Interviewer: What does the target offer a binder on the surface this one covers?

Designer: A mixed patch of strands and loops. Nonpolar and aromatic side chains sit among acidic and basic ones, with exposed loop backbone at one end. The target is a DUF4352 domain-containing protein from Candidatus Dojkabacteria, and the binder is a 77-residue minibinder that lays two helices across it.

Interviewer: Here are the starting sequences.

Target: MLMTGCSFEKEIEMLTPEWIDSSGSEAEVRLQDLSALIKVNRYATAVDTDDDLQLVLFELEIVNLSNNYFPCSSSFFTIGIGESDFTQAEYLPNNLLIEDLPVKEIYINESCQGVIAFWLPIDSDTSDIALEFNGYYREATKYRIDFN

Starting binder: FSILSNVKKYPNMTPKEKDLWDIVEGMESVVNRLIEQIEKTEKSGNEEKVEKLEKKVQELIKLIKLFVERYIELAEQ

Folding the sequences together gives this model.
């Protein structure tokens, strides 16, 4: 029963976010003809730390309001803190049992849901941050999503 | 990395076509940054992180291809 002895391979402790409810935090995003309602259902701070950074999570729901496909990707989200621009975090620890925001197209009358992550300075005052949907290509597509 | 470099850009794009083109350009930019991050992470020897980043790149490339198809379908109507 070698594998029963190897159950110690599961010694990795799972991270458990302490979620803060932010129901009602939402913004409508409009491109030329594409639009979506982006909701922040809940968030968590200081879920983990690494190299003077803290892991901050947002659980999002993206509801396609357009009569066409709408793209779902964490790559469209940034954090604004003061004058700093942060790009989307691309790394989640393996010991975090959470559904990532999927990378997919959202069909008409559908939505997608999942978590996005940012590594922020450990001493950040997260009450002063703003999550932004950023078309990345044009300033006119920046939309602020208040989650407090 | 670029898929759009091989795609015809019509001069009079509709708003939907412009949105699709702009979204794909944005995703291509993210893929290029992820490739740079993968290269740096390989040098540090963190193989788990590399695999996770490579998976994200492959998922984004699939999404890019889908949106390019949507653009071509509209542009050729």
């Amino acid at each position: 029963m070698l594998m029963t002895g190897c159950s110690f391979e599961k010694e990795i402790e799972m991270l458990t976010p302490e979620w803060i409810d932010s129901s009602g935090s939402e913004a409508e995003v409009r491109l030329q003809d594409l639009s979506a309602l982006i909701k922040v259902n809940r968030y968590a701070t200081a879920v983990d730390t690494d190299d003077d950074l803290q892991l901050v999570l947002f659980e999002l729901e993206i509801v396609n309001l357009s009569n066409n496909y709408f793209p779902c990707s964490s790559s469209f989200f940034t954090i604004g803190i003061g004058e700093s621009d942060f790009t989307q975090a691309e790394y989640l620890p393996n010991n975090l049992l959470i559904e990532d925001l999927p990378v997919k197209e959202i069909y008409i009358n559908e939505s997608c849901q999942g978590v996005i992550a940012f590594w922020l300075p450990i001493d950040s005052d997260t009450s002063d941050i703003a999550l932004e949907f950023n078309g990345y290509y044009r300033e006119a597509t920046k939309y602020r999503i208040d989650f407090n | 990395f670029s898929i759009l470099s091989n795609v015809k850009k019509y001069p009079n794009m509709t708003p939907k076509e412009k949105d699709l083109w702009d979204i794909v350009e944005g995703m291509e930019s993210v893929v290029n940054r992820l490739i740079e991050q993968i290269e740096k992470t390989e040098k540090s020897g963190n193989e788990e992180k590399v695999e996770k980043l490579e998976k994200k790149v492959q998922e984004l490339i699939k999404l890019i291809k889908l949106f390019v198809e949507r653009y071509i379908e509209l542009a050729e109507q």

Designer: In the binder's helix 1, Asp19 hydrogen-bonds to the target backbone at Gln32, Asp33 and Leu34, and Ile23 meets the target's Pro71. In helix 2, Leu60 and Leu63 rest against Val103, and Arg70 forms a salt bridge with Glu105. Structures and binding effects alike are computed by a model, not measured, so treat them as reasonable estimates. Each mutant starts from the best design so far, and its mutations are kept only if it is predicted to bind better.

Interviewer: Take valine 30 to isoleucine, in helix 1, where the valine touches the target's Ser75. Is it likely to strengthen predicted binding?

Designer: Yes, likely, and by a large predicted margin, so isoleucine 30 is kept. It still touches Ser75. The extra bulk may fill the nonpolar space better, though the contacts alone don't show why the gain is so large.

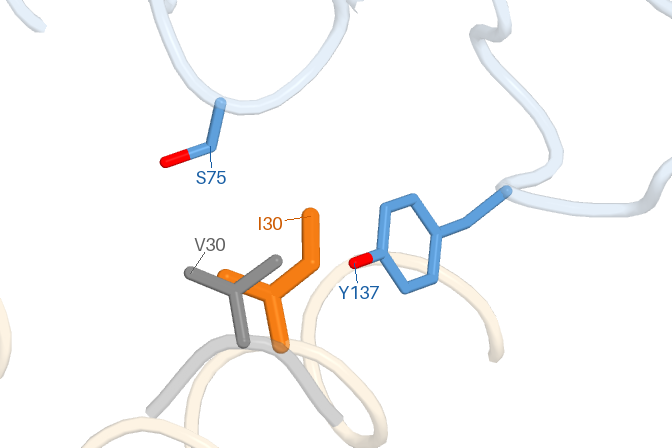
Close-up of valine 30 to isoleucine, with the old side chain gray, the new one orange and the target's Ser75 and Tyr137 blue. These views use one predicted model apiece and draw its polar contacts as dashes; the text follows the consensus of the predictions, so the two can differ.

Interviewer: Next, a double mutant: glutamine 37 to isoleucine, at the end of helix 1, and lysine 49 to arginine, in helix 2. Gln37 hydrogen-bonds to the target's Glu90, which Lys49 only grazes. Does the pair confer improved recognition?

Designer: Yes, predicted recognition improves, and both mutations are carried forward. Arg49 now forms a salt bridge with Glu90 and lies against Tyr91, while Ile37 just grazes Glu90. Arginine's charge suits that acidic residue, but the two mutations come together, so neither can take the credit.

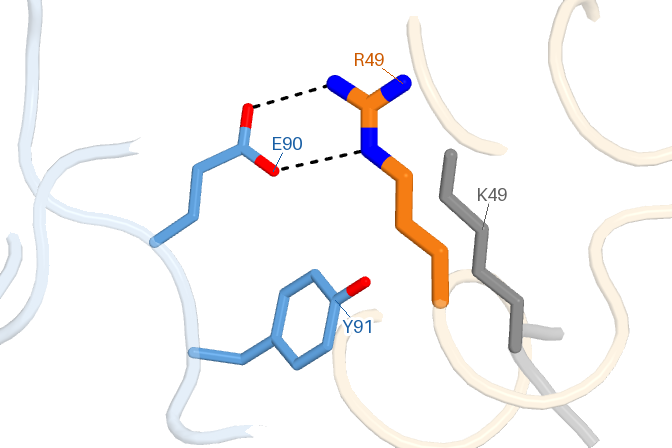
Close-up of lysine 49 to arginine, with the target's Glu90 and Tyr91.

Interviewer: Proline 15 to isoleucine, near the start of helix 1. The proline sits against the target's Gln32. Would one expect this mutant's predicted binding to fall below that of the best design so far?

Designer: Yes, its predicted binding is much weaker. Ile15 has no lasting contact, and the binder settles differently: Lys16 loses Asp33 and Lys18 loses Gln32. Perhaps the bulkier, more flexible side chain fits poorly beside polar Gln32.

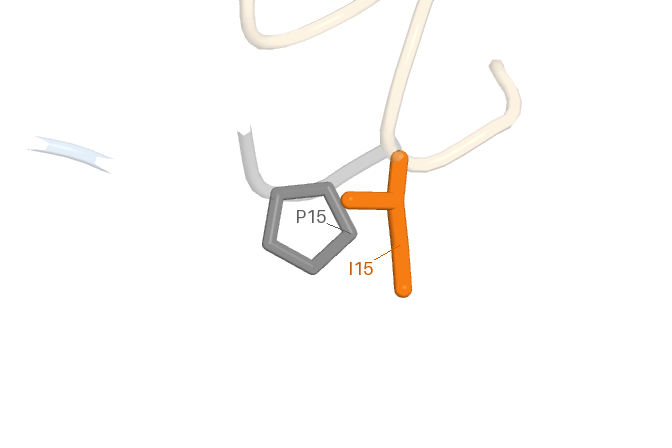
Close-up of proline 15 to isoleucine, the old binder laid onto the new pose, with no target residue close enough to be drawn.

Interviewer: Now methionine 27 to valine with arginine 70 to lysine. Met27 covers the target's Phe76; Arg70 lies on Tyr69 and pairs with Glu105. Does this leave predicted binding unchanged?

Designer: No, it goes down sharply in the prediction. The model can't place this mutant reliably, so there are no new contacts to interpret. Valine is smaller than methionine, which may leave Phe76 less covered, but the two effects can't be separated.

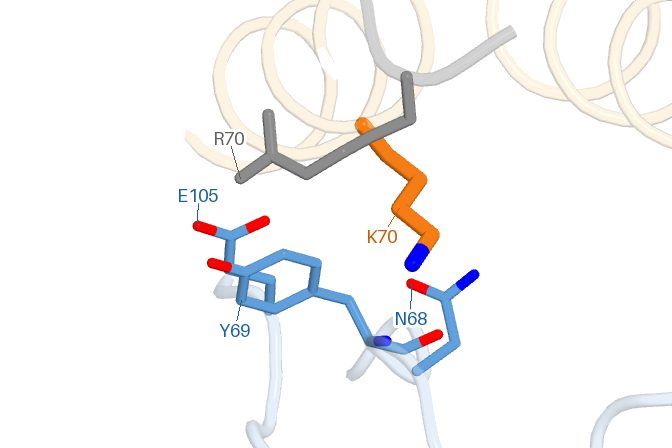
Close-up of arginine 70 to lysine, the mutant laid onto the earlier design's pose, with the target's Asn68, Tyr69 and Glu105.

Interviewer: True or false: with aspartate 19 to tyrosine and asparagine 46 to isoleucine, the binder is predicted to bind less well than the best design so far? Asp19 holds the loop backbone from Gln32 to Leu34, and Asn46, between the helices, grazes Tyr91.

Designer: True, it is predicted to bind far less well. Again the model gives no dependable placement. Tyrosine is much larger than aspartate and lacks its charge, so it probably can't replace those hydrogen bonds, though Ile46 may contribute.

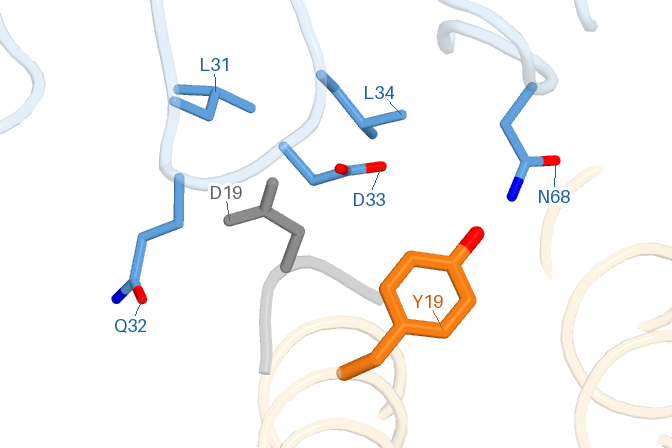
Close-up of aspartate 19 to tyrosine, the mutant laid onto the earlier design's pose, with the target's Leu31, Gln32, Asp33, Leu34 and Asn68.

Interviewer: Leucine 60 to glutamate with arginine 70 to glutamine, both in helix 2. Leu60 rests on the target's Val103, and Arg70 pairs with Glu105. Does this mutant still hold on as well in the prediction?

Designer: No, it is predicted to hold on less well. Glu60 gains hydrogen bonds to Ser73 and Ser75 but leaves Val103. Gln70 keeps Tyr69 but, being uncharged, can't form the salt bridge. Either change could account for the loss.

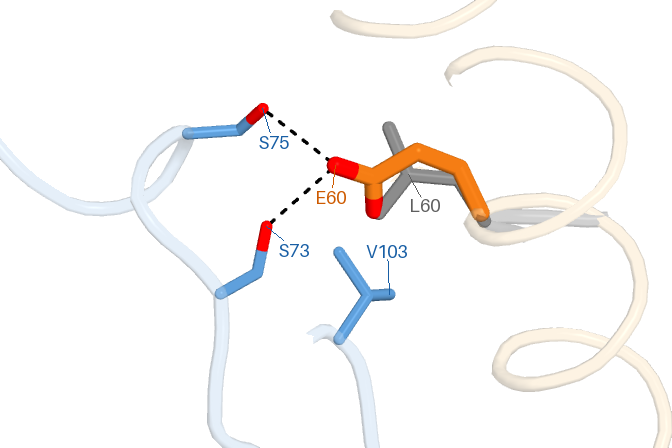
Close-up of leucine 60 to glutamate, with the target's Ser73, Ser75 and Val103.

Interviewer: Isoleucine 30 back to valine, plus glutamate 47 to lysine. Ile30 now touches both Ser75 and Phe76; Glu47 touches nothing lasting. Is this likely to strengthen predicted binding?

Designer: No, the prediction is that it weakens it a great deal. Val30 keeps Ser75 but loses Phe76, as expected of a smaller side chain. Lys47 makes no lasting contact either, yet neighboring Glu48 lets go of Tyr91 and Pro93, so the charge reversal may matter too.

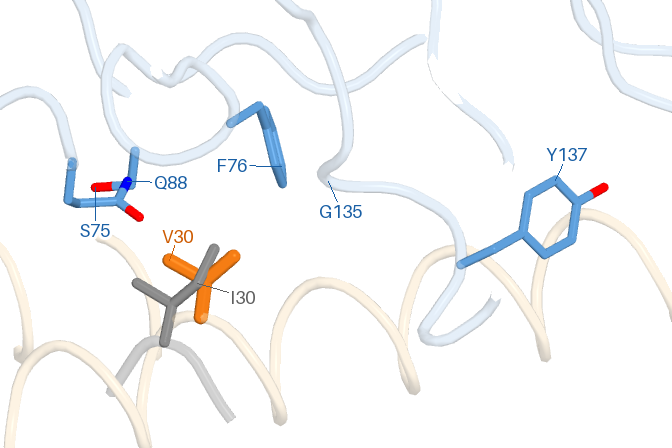
Close-up of isoleucine 30 to valine, with the target's Ser75, Phe76, Gln88, Gly135 and Tyr137.

Interviewer: Isoleucine 37 to asparagine, alone. The isoleucine only grazes Glu90. Does the mutation confer improved recognition?

Designer: No, predicted recognition worsens. Asn37 grazes Glu90 just as lightly, so the contacts don't explain the drop.

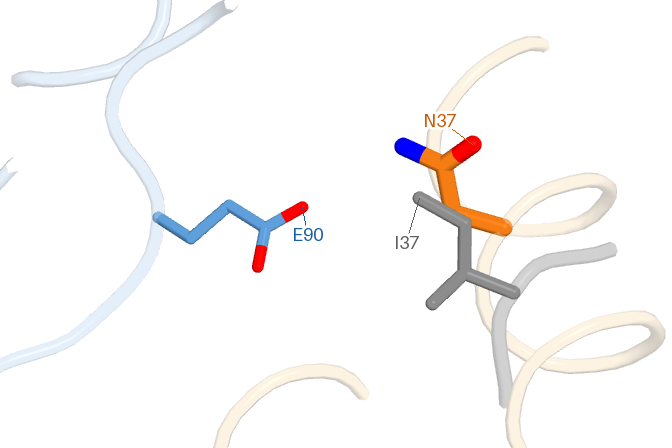
Close-up of isoleucine 37 to asparagine, with the target's Glu90.

Interviewer: Arginine 49 to lysine with lysine 56 to alanine. Arg49 pairs with Glu90 and lies on Tyr91. Lys56 hydrogen-bonds to Ser74 and to the backbone of Glu90, and also touches Val103. Would one expect predicted binding to fall below that of the best design so far?

Designer: Yes, predicted binding is far weaker. Neither new residue keeps a lasting contact, the binder moves, and Glu48 loses Tyr91, Pro93 and the backbone of Asn94. Alanine is too short and nonpolar to replace lysine's hydrogen bonds, but the share due to Lys49 is unknown.

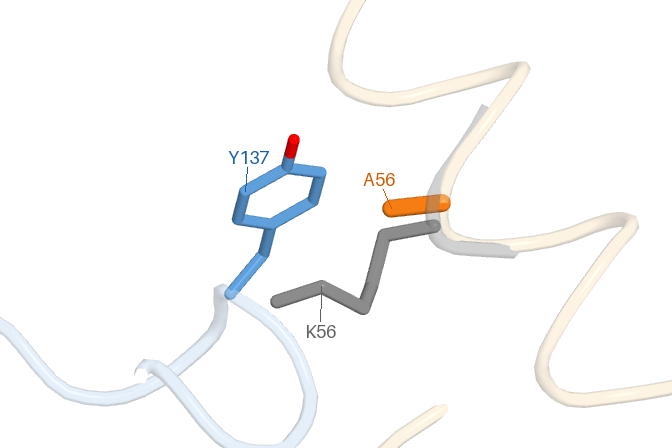
Close-up of lysine 56 to alanine, the old binder laid onto the new pose, with the target's Tyr137.

Interviewer: Leucine 60 to isoleucine, alone, at the position facing Val103. Does it leave predicted binding unchanged?

Designer: No, it goes down sharply in the prediction. Ile60 only skims Ser73, Ser75 and Val103, and Lys56 loses Val103 as well. The two side chains are equally nonpolar and equal in size, so shape is the likely difference.

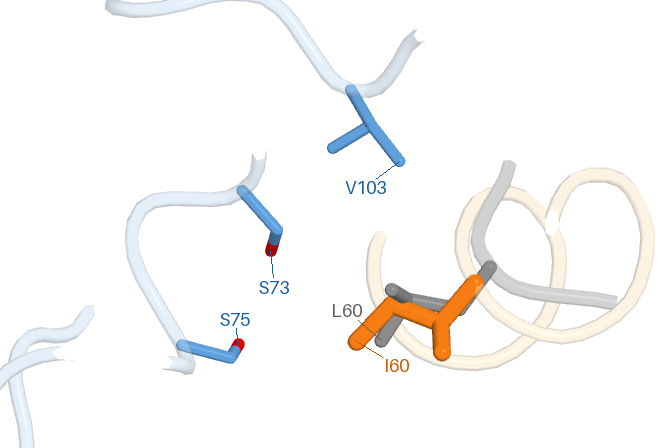
Close-up of leucine 60 to isoleucine, with the target's Ser73, Ser75 and Val103.

Interviewer: Valine 24 to serine with isoleucine 30 to valine. Val24 has no lasting target contact; Ile30 touches Ser75 and Phe76. True or false: this mutant is predicted to bind less well?

Designer: True, it is predicted to bind far less well. Val30 now touches Tyr136 instead, and the binder moves. Lys40 gains a salt bridge with Glu90, but Lys16 loses Asp33 and Asp19 loses Leu31. The smaller Val30 probably fills less space, though Ser24 could also contribute.

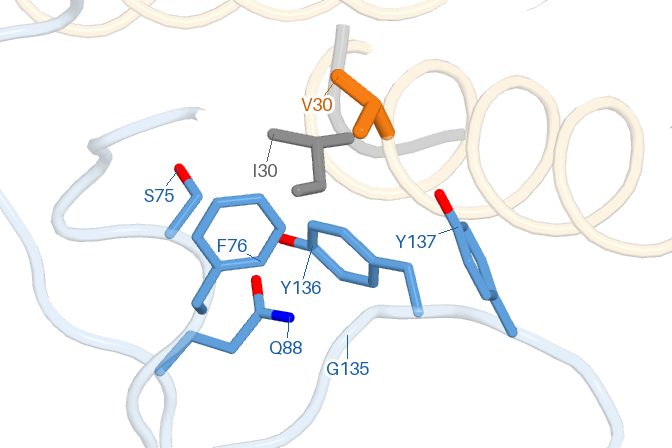
Close-up of isoleucine 30 to valine, with the target's Ser75, Phe76, Gln88, Gly135, Tyr136 and Tyr137.

Interviewer: Aspartate 19 to glutamate with leucine 60 to glutamate. Asp19 holds the Gln32 to Leu34 backbone, and Leu60 rests on Val103. Does this mutant still hold on as well in the prediction?

Designer: No, it is predicted to hold on far less well. Glu19 merely grazes Gln32. Glu60 hydrogen-bonds to Ser73 and Ser75 and still touches Val103. Glutamate keeps the charge at 19 but is longer, which may spoil the fit to the loop; the pairing leaves that unproven.

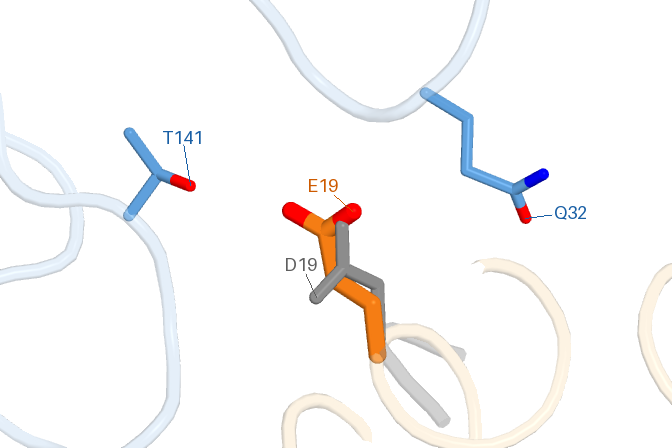
Close-up of aspartate 19 to glutamate, the old binder laid onto the new pose, with the target's Gln32 and Thr141.

Interviewer: Arginine 49 to lysine again, now with lysine 56 to leucine. The old pair reaches Glu90, Tyr91, Ser74 and Val103. Is this likely to strengthen predicted binding?

Designer: No, the prediction is that it weakens it a great deal. The model offers no trustworthy placement. Leucine could suit Val103 but can't hydrogen-bond through its side chain to Ser74 or Glu90, which may be part of the cost.

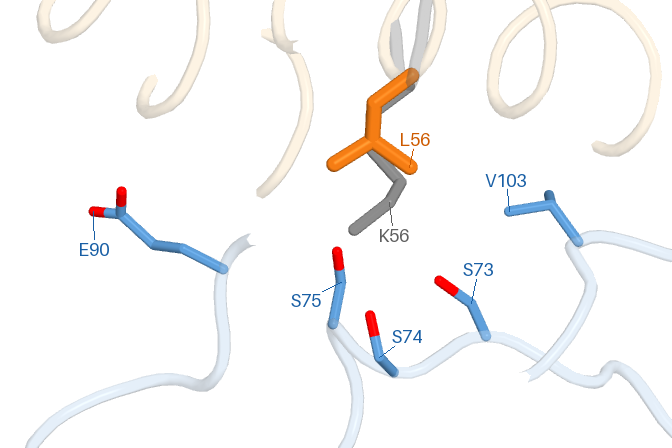
Close-up of lysine 56 to leucine, the mutant laid onto the earlier design's pose, with the target's Ser73, Ser74, Ser75, Glu90 and Val103.

Interviewer: Glutamate 59 to valine, alone, in helix 2. The glutamate lies against Val103. Does this improve recognition?

Designer: No, predicted recognition worsens badly, and the mutant's placement is unreliable. A nonpolar residue might seem suited to Val103, so the known contact doesn't explain the result.

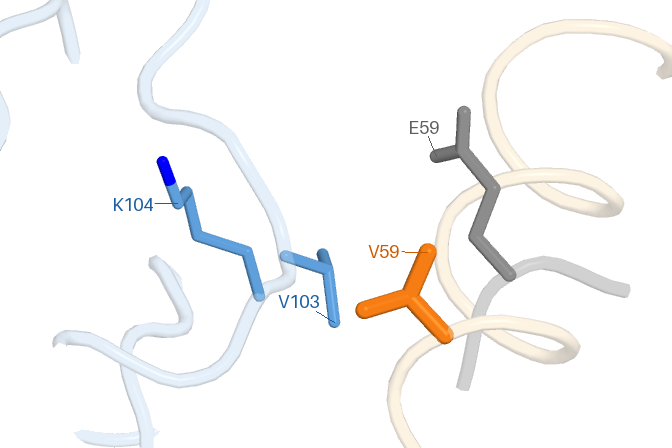
Close-up of glutamate 59 to valine, with the target's Val103 and Lys104.

Interviewer: Aspartate 22 to leucine with arginine 33 to lysine, both in helix 1. Asp22 grazes Tyr136 and Arg138, and Arg33 hydrogen-bonds to Gln88. Would one expect this mutant's predicted binding to fall short of the best design so far?

Designer: Yes, its predicted binding is far weaker. Leu22 gains Gln32 and Tyr137, but Lys33 holds nothing lasting, and Lys16, Lys18 and Asp19 lose contacts with the Leu31 to Asp33 loop. Losing a negative charge near Arg138 may hurt, but the two mutations can't be told apart.

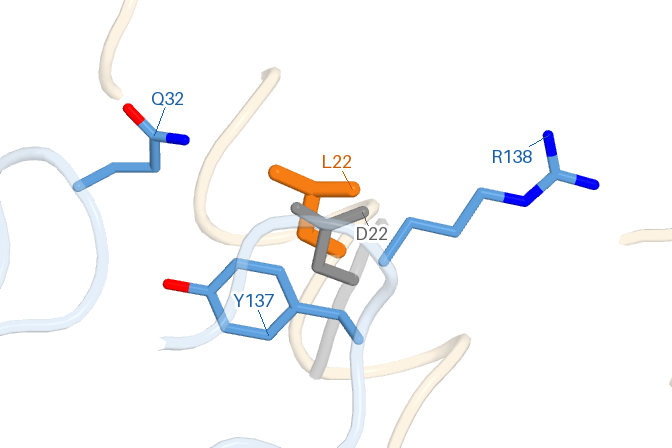
Close-up of aspartate 22 to leucine, with the target's Gln32, Tyr137 and Arg138.

Interviewer: Arginine 70 to valine, alone. The arginine lies on Tyr69 and pairs with Glu105. Does this leave predicted binding unchanged?

Designer: No, it goes down sharply in the prediction. Val70 keeps Tyr69 but, having no charge, loses the salt bridge with Glu105, which probably accounts for part of the drop. Contacts from Lys16 and Lys18, in the other helix, disappear too.

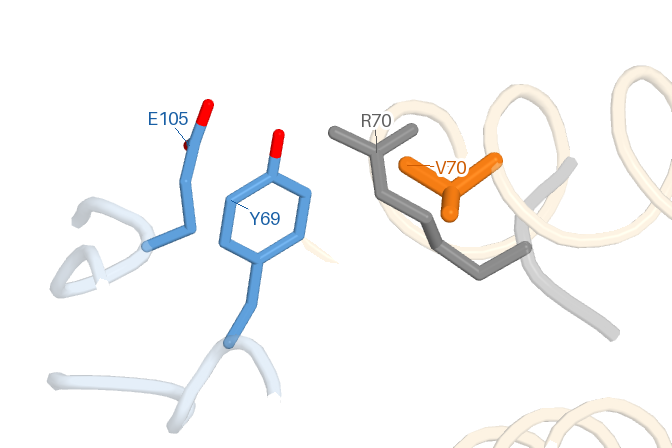
Close-up of arginine 70 to valine, with the target's Tyr69 and Glu105.

Interviewer: So which design finishes as the best?

Designer: The one carrying isoleucine 30, isoleucine 37 and arginine 49, predicted to bind far better than the start.

Final binder: FSILSNVKKYPNMTPKEKDLWDIVEGMESIVNRLIEIIEKTEKSGNEERVEKLEKKVQELIKLIKLFVERYIELAEQ

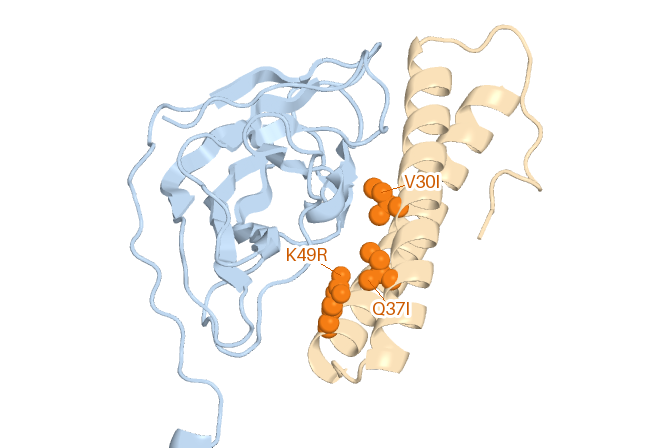
The whole final complex, target pale blue and binder pale orange, with the side chains that differ from the start as orange spheres.

Interviewer: What does this target want from a binder?

Designer: The predictions favor nonpolar side chains of the right shape in the middle: isoleucine rather than valine at 30, by Ser75 and Phe76, and leucine at 60, against Val103. Even isoleucine is predicted to be costly at 60.

Around them, they favor matched charge. Arginine 70 answers Glu105, and valine there is predicted to be poor. Arginine 49 looks suited to Glu90 and Tyr91, and lysine 56 to Ser74 and the Glu90 backbone, but mutations at 49 and 56 were never separated. Aspartate 19 appears matched to the Gln32 to Leu34 backbone, since both replacements are predicted to be far worse, each alongside a second mutation.

Keep proline 15 and glutamate 59, each of which is predicted to be costly to replace even alone. Prefer isoleucine to asparagine at 37, though the contacts don't say why. Above all, the predictions favor keeping the nonpolar bulk at 30 and the charge at 70.